User: What is the target, and where is the site?

Expert: It is a ribosomal protein N-acetylase from Pseudomonadota, possibly one domain of it. The site is a helical surface mixing hydrophobic and polar side chains.

User: The binder is a nanobody, and both chains are numbered sequentially.

Target: MPSSVNLFPEPIHTQSFSLEGVAESDFESLYAVASDPLIWEQHPESNRWQRDVFSVFFANGLANDLGCFVIRERLTQEVVGSTRYYGYDETDRCVRIGFTFLARKHWGTSANREIKDGMLERAFKLCESVLFDIGPENRRSITAVEKLGGVYSHTESPTKAVYVLKSSQWAPVG

Starting nanobody: QVQLQESGGGLVQPGGSLRLSCAASGTLFSKDLLGWYRQAPGKERELVASIFSSGYGIYAESVEGRFTISRDNVKNTLYLQMNSLKPEDTAMYYCRDLIEDSWGQGTQVTVSS

Structure prediction before any mutation:
Amino acid sequence: MPSSVNLFPEPIHTQSFSLEGVAESDFESLYAVASDPLIWEQHPESNRWQRDVFSVFFANGLANDLGCFVIRERLTQEVVGSTRYYGYDETDRCVRIGFTFLARKHWGTSANREIKDGMLERAFKLCESVLFDIGPENRRSITAVEKLGGVYSHTESPTKAVYVLKSSQWAPVG
Amino acid sequence: QVQLQESGGGLVQPGGSLRLSCAASGTLFSKDLLGWYRQAPGKERELVASIFSSGYGIYAESVEGRFTISRDNVKNTLYLQMNSLKPEDTAMYYCRDLIEDSWGQGTQVTVSS
């Protein structure tokens, strides 16, 4: 279905991380991170640590035409997670960011904020708002989006709450 | 619904080879993530290899270098070439469409001296 265009083709570089387009050869390095069950504990699909479940998650990321990234630490080149753009709507001038996971050593640090700020900077060149689809029980993700300035909009389903961040409300750190 | 049927199993001596086939009916086979699983007696079913729509395969460590997964999207057929077979490869082998969560009924592979 050729209904989407890769609108964010270039790598994203932040101070500590690089976000580069996912390739099939990244499977094992990403799975080495994703196989930690605690990463998915609060997620509606909490079994993504299982190899076959993660394989579907990964395959959907490979098929993503808007941008699906492997996140690497710049100093060590260690793969530490993944994130995506999806759901671009030219009429509403919005895009979604999500499917983000990070190695637990980066939890409670500035890593998620730094990565999201890089993605937001690019997104806001084309869009007025960014949406985040978050499981209502995923308190870590909700807290992270609220710290970015995202505001609860509505609950779309029992497993999907939608948070909105407008470009006018975004104040990047630093 | 996708329907899957395996064939090509049999009895083979250690070091031998077999090629498994999985015939599919359905319209989305060519876009789906596909895989081969196996279940040895008394063991849980395990993923052996999977293949993305591009033809890129990923493998369990125990079979890497010996098994090759492939697909023919014109014939809607998934293959598993199994070389250098060992007694521990003895199992019922199943194909699966991981997107549709559809399974075949299995084909027996027995590696015995």

What kind of evidence is there?

Expert: All structures and outcomes here are computed, and none rests on a binding measurement. The starting nanobody has no reliably modelled position on the target.

User: What does Lys31Glu + Leu98Trp do to it?

Expert: The pair ranks worse. It reverses a charge in CDR1 and enlarges a CDR3 side chain, but neither version docks convincingly, so contacts cannot explain the difference.

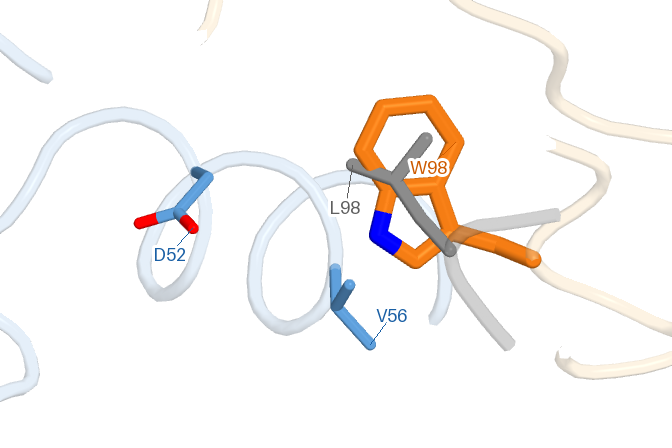
Leu98Trp is shown near target Asp52 and Val56, with the old side chain gray, the new one orange and target residues blue. Here and below, any dashes link polar atoms that lie close in one sampled model; a bond that most other predictions lack is treated as absent in the text.

User: And Ser53Ala, in CDR2?

Expert: This replacement is favored by the calculation and becomes the current lead, on which the next step builds. The nanobody now has a defined pose, although Ala53 makes no consistent target contact. Losing the hydroxyl may help indirectly, through the shape of the loop.

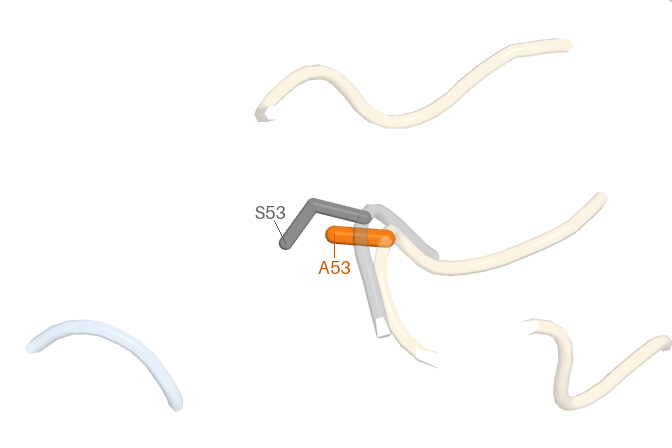
Ser53Ala is shown, with no target residue close enough to draw.

User: What about Asp32Asn + Leu33Tyr?

Expert: It ranks far worse, and the pose becomes uncertain. In the current lead, binder Asp32 has no lasting contact, while Leu33 rests against target Ser55, Val56 and Ala59. A bulkier ring could disturb that fit, but the two CDR1 changes cannot be separated here.

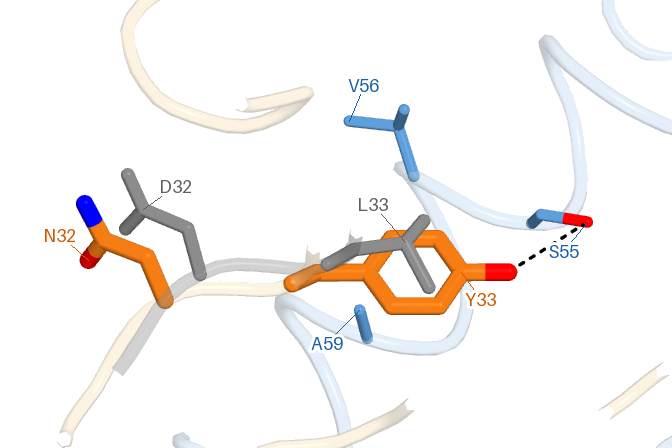
Asp32Asn + Leu33Tyr is shown with target Ser55, Val56 and Ala59.

User: Suppose the pair is Leu33Tyr + Tyr56Phe?

Expert: The calculation strongly disfavors it. Binder Tyr56, in CDR2, lies against target Glu24 and Ser25 in the current lead, but the variant has no dependable pose. Tyr33 is common to this step and the previous one, so it may fit poorly in this background.

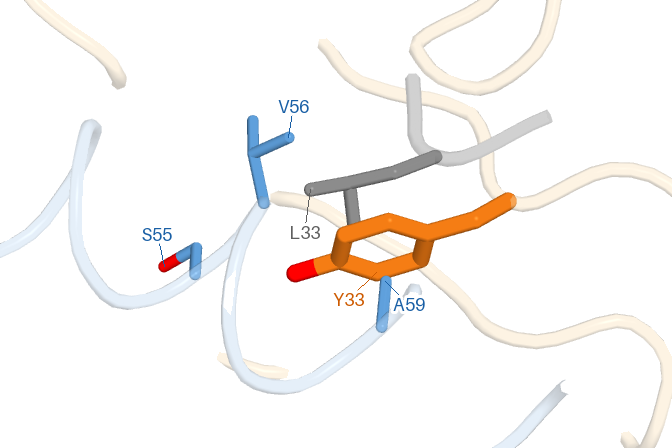
Leu33Tyr is shown with target Ser55, Val56 and Ala59.

User: How does Leu33Tyr + Ser54Gly fare?

Expert: It is predicted to strengthen binding greatly and becomes the current lead. Binder Tyr33 keeps the leucine's packing and adds a hydrogen bond to target Ser55. In CDR2, Gly54 uses its backbone to hydrogen-bond target Glu24, the partner of the former serine.

Elsewhere, binder Phe52 gains packing against target Phe27, and the backbone of binder Tyr56 bonds to target Glu24. Target Asp52 loses its hydrogen bond with binder Tyr37 and its salt bridge with binder Arg96. Glycine's flexibility may let the loop settle differently and accommodate Tyr33, though neither replacement is tested alone.

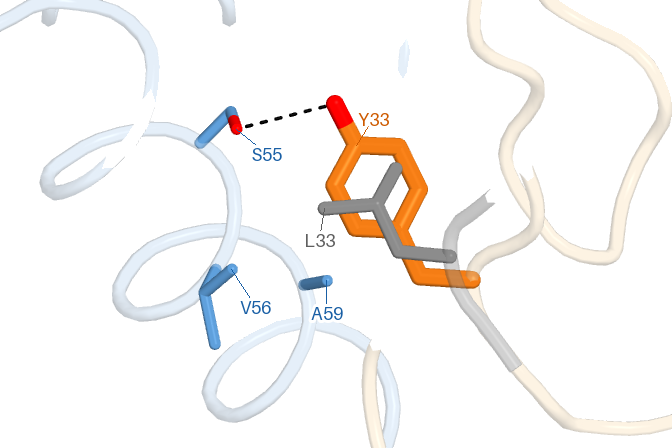
Leu33Tyr is shown beside target Ser55, Val56 and Ala59.

User: What happens with Ile58Val + Ile99Leu?

Expert: The design ranks worse. Binder Val58, in CDR2, still meets target Phe27. In CDR3, Leu99 grazes target Ala59 and Asn60 as the isoleucine does, and also Val56, while binder Leu47 gains contact with target Asp52. The smaller valine may cover Phe27 less well, but the contacts give no clear explanation.

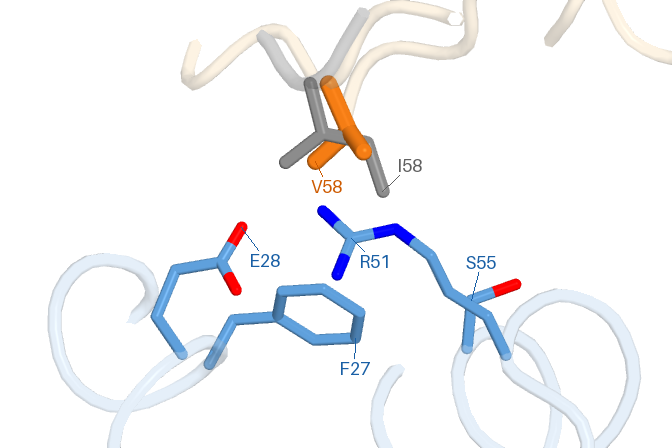
Ile58Val is shown with target Phe27, Glu28, Arg51 and Ser55.

User: What is the effect of Phe52Trp?

Expert: It is predicted to be strongly deleterious. Binder Phe52, in CDR2, nestles among target Glu24, Phe27, Phe58, Ala59 and Leu62, a mostly hydrophobic patch well suited to a phenyl ring. Tryptophan yields no reliable pose, probably because its double ring is too large.

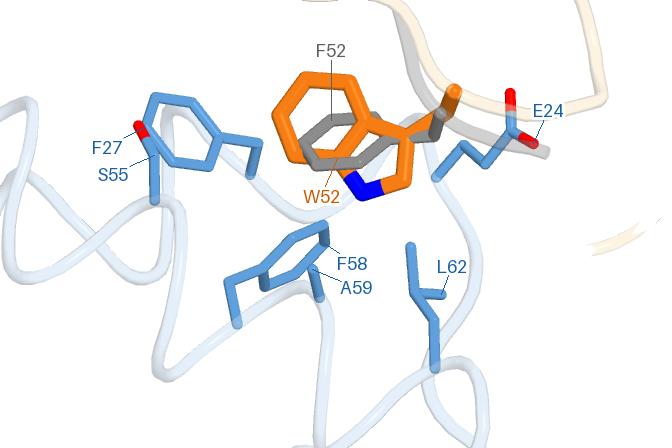
Phe52Trp is shown with target Glu24, Phe27, Phe58, Ala59 and Leu62.

User: And Phe52Trp + Leu98Phe?

Expert: This also ranks far worse. Binder Leu98 normally makes a hydrophobic contact with target Val56, but the variant cannot be placed with confidence. Trp52 alone has that effect, so the step says little about Phe98.

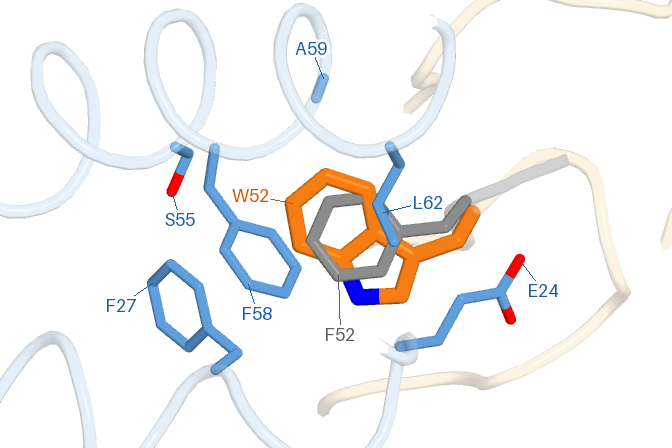
Phe52Trp is shown among target Phe27, Phe58, Ala59 and Leu62.

User: What comes of Gly55Arg + Ile99Val?

Expert: Binding is predicted to weaken sharply, and no clear pose remains. The backbone of binder Gly55 hydrogen-bonds to target Glu24 in the current lead, whereas Ile99 only brushes the target. Arginine could in principle pair with the glutamate, but the turn may need glycine's backbone freedom. Val99 could also contribute.

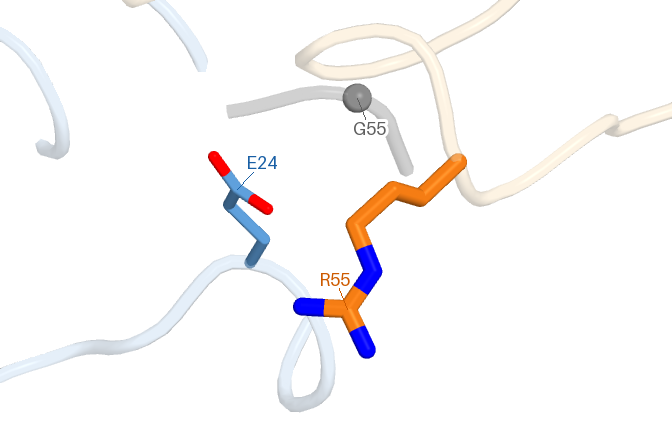
Gly55Arg is shown with target Glu24.

User: How about Tyr33Leu + Tyr56Phe?

Expert: The pair is predicted to be neutral, so the current lead stays. Binder Leu33 keeps the packing on target Ser55, Val56 and Ala59 but loses the hydrogen bond. Binder Phe56 retains the tyrosine's backbone bond to target Glu24 and its packing on Glu24 and Ser25, and binder Tyr37 regains its bond to target Asp52.

Neither of the removed hydroxyls seems essential. This hints that Gly54 matters in the earlier gain, although opposing effects could cancel here.

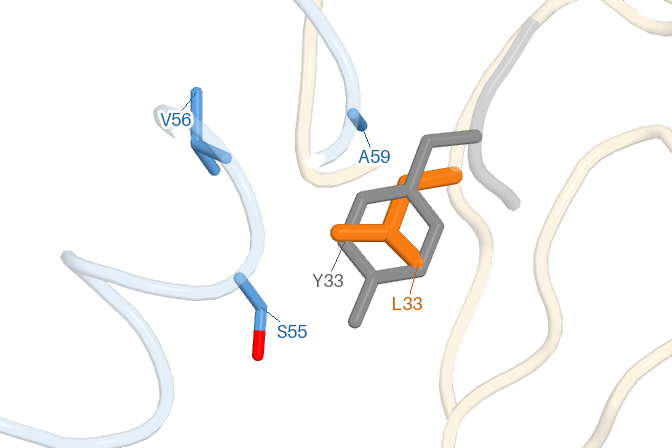
Tyr33Leu is shown with target Ser55, Val56 and Ala59.

User: What does Tyr33Trp + Tyr56Ser do?

Expert: It is heavily disfavored by the calculation, with no settled pose. Binder Trp33 may crowd the helix around target Ser55, while binder Ser56 lacks the ring that covers target Glu24 and Ser25. Either could be responsible.

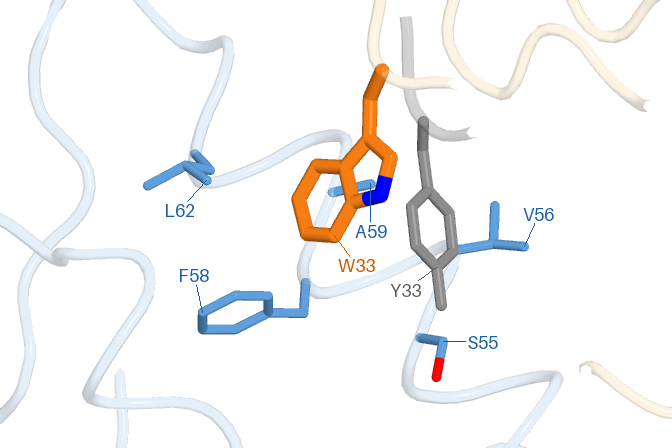
Tyr33Trp is shown with target Ser55, Val56, Phe58, Ala59 and Leu62.

User: And Phe52Val?

Expert: It ranks far worse, and the docking becomes unreliable. Valine is hydrophobic but probably too short to span target Phe27, Phe58 and Leu62. Together with the tryptophan result, this suggests a need for a particular size and shape.

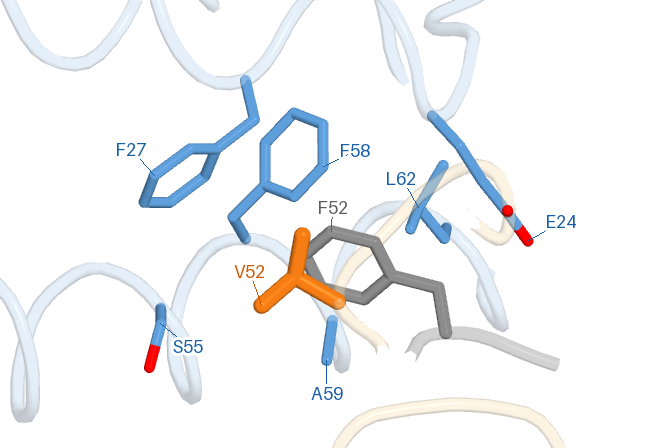
Phe52Val is laid onto the earlier design's pose, near target Phe27, Phe58 and Leu62.

User: What about Phe52Tyr?

Expert: The predicted effect is strongly deleterious. Binder Tyr52 still packs against target Glu24, Phe58, Ala59 and Leu62 and gains a hydrogen bond to the backbone of target Ser55, but it loses target Phe27. Accommodating the hydroxyl may displace the ring, at a cost the new bond does not repay.

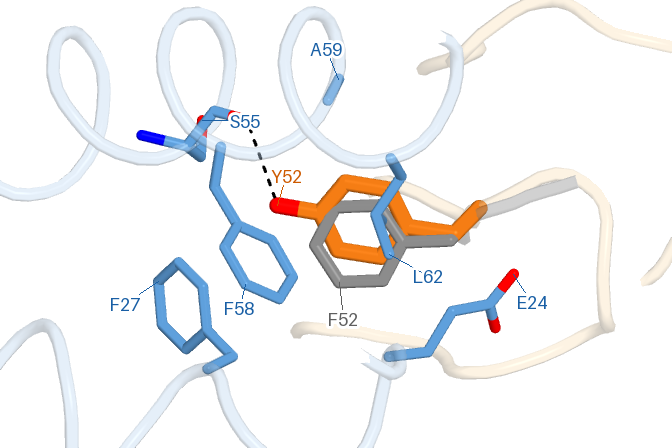
Phe52Tyr is shown with target Glu24, Phe27, Ser55, Phe58, Ala59 and Leu62.

User: How does Tyr56Phe + Ile58Leu compare?

Expert: It ranks better and is carried forward as the current lead. Binder Phe56 preserves the contacts with target Glu24 and Ser25, and binder Leu58 takes over the packing on target Phe27. Leucine's different branching may fit that ring more closely, but the partners are unchanged and neither replacement can be credited alone.

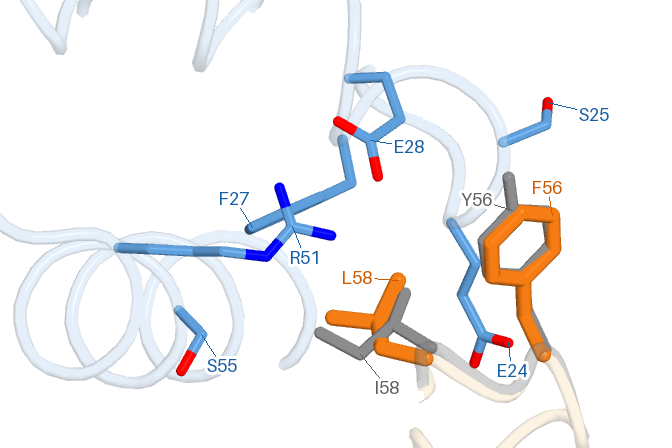
Tyr56Phe + Ile58Leu is shown with target Glu24, Ser25 and Phe27.

User: What does Asp32Asn do on its own?

Expert: It ranks about the same and is not kept. Neither side chain at binder position 32 holds a steady target contact, which may be why removing the charge matters little.

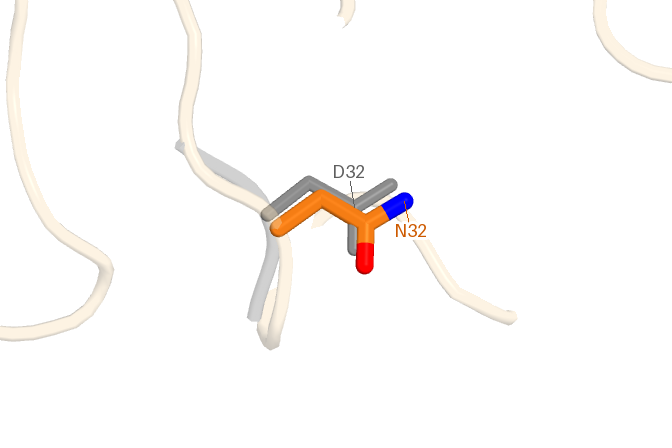
Asp32Asn is shown, with no target residue near enough to draw.

User: And Phe52His + Leu58Val?

Expert: The calculation disfavors this by a wide margin and finds no trustworthy pose. Both binder positions pack on target Phe27 in the current lead. Histidine is smaller and more polar than phenylalanine, and valine is shorter than leucine, so both may erode that hydrophobic cluster.

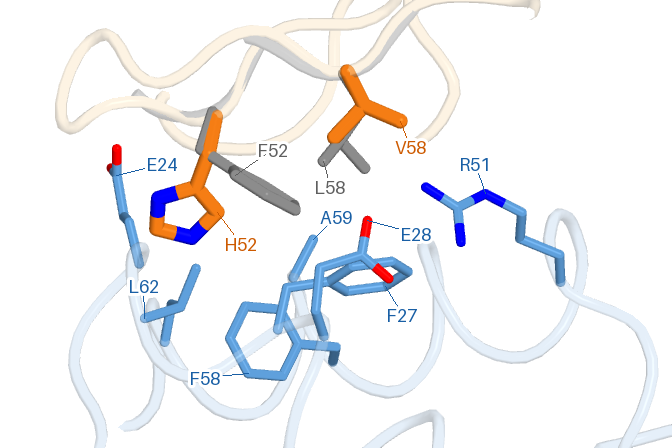
Phe52His + Leu58Val is laid onto the earlier design's pose, near target Phe27, Phe58 and Leu62.

User: What follows from Tyr33Thr + Phe56Pro?

Expert: It is predicted to weaken binding severely, leaving the pose unresolved. Binder Thr33 offers less surface to target Val56 and Ala59. Proline at binder position 56 removes both the aromatic ring and the backbone NH that can donate a hydrogen bond to target Glu24. Their separate costs are unknown.

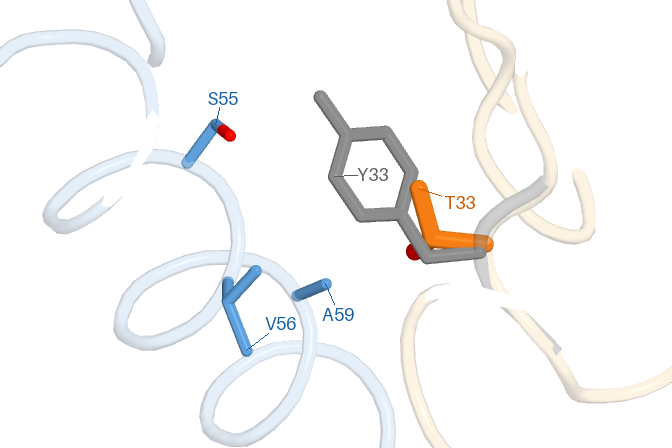
Tyr33Thr is laid onto the earlier design's pose, beside target Ser55, Val56 and Ala59.

User: How does Leu58Tyr fare?

Expert: It ranks far worse, with no well-defined pose. Binder Leu58 sits against target Phe27, and a longer, rigid ring with a polar tip probably does not fit that space.

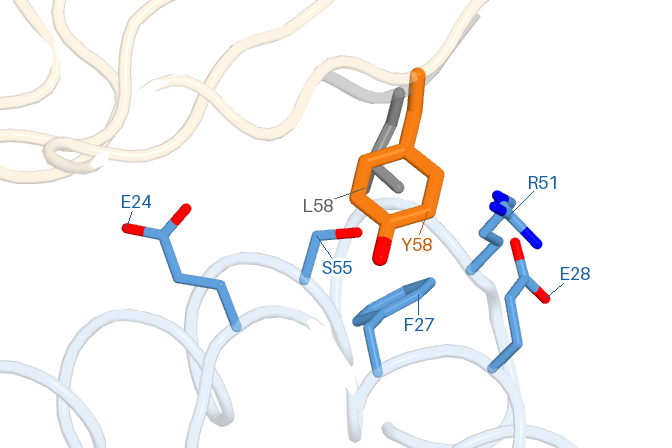
Leu58Tyr is shown with target Glu24, Phe27, Glu28, Arg51 and Ser55.

User: Which design is best overall?

Expert: The one carrying Leu33Tyr + Ser53Ala + Ser54Gly + Tyr56Phe + Ile58Leu. It ranks far better than the start and has a confidently predicted interface.

Its sequence: QVQLQESGGGLVQPGGSLRLSCAASGTLFSKDYLGWYRQAPGKERELVASIFAGGFGLYAESVEGRFTISRDNVKNTLYLQMNSLKPEDTAMYYCRDLIEDSWGQGTQVTVSS

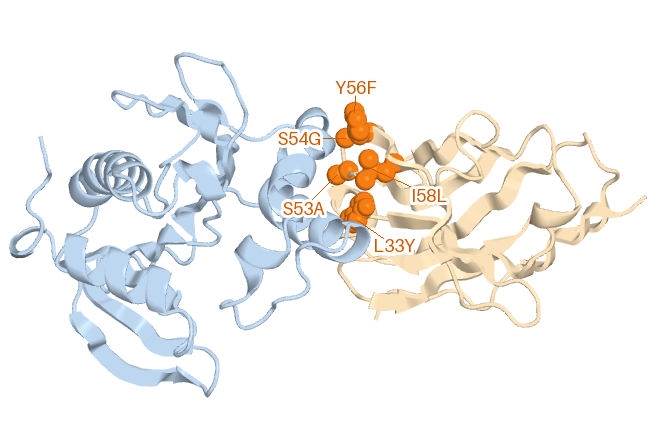
The whole final complex shows the target in pale blue, the binder in pale orange and the side chains that differ from the start as orange spheres.

User: What does this target want from a binder?

Expert: The predictions favor an interface built mainly on CDR2. Binder Phe52 fills the patch formed by target Phe27, Phe58, Ala59 and Leu62, with a medium-sized aliphatic residue beside it at binder position 58, leucine in the best design. The small binder residues Ala53, Gly54 and Gly55, together with Phe56, present their backbone to target Glu24. Position 56 also lays a ring, phenylalanine or tyrosine, over target Glu24 and Ser25.

Outside that loop, tyrosine or leucine at binder position 33 covers target Ser55, Val56 and Ala59, with tyrosine favored only alongside Gly54. Binder Leu98 adds hydrophobic contact with target Val56.

The clearest things to avoid in the binder are larger, smaller or more polar substitutes for Phe52, and tyrosine at position 58. Paired replacements also caution against arginine at 55, serine or proline at 56, valine at 58, and tryptophan or threonine at 33. Overall, the predictions favor close hydrophobic fit and backbone hydrogen bonds over added bulk.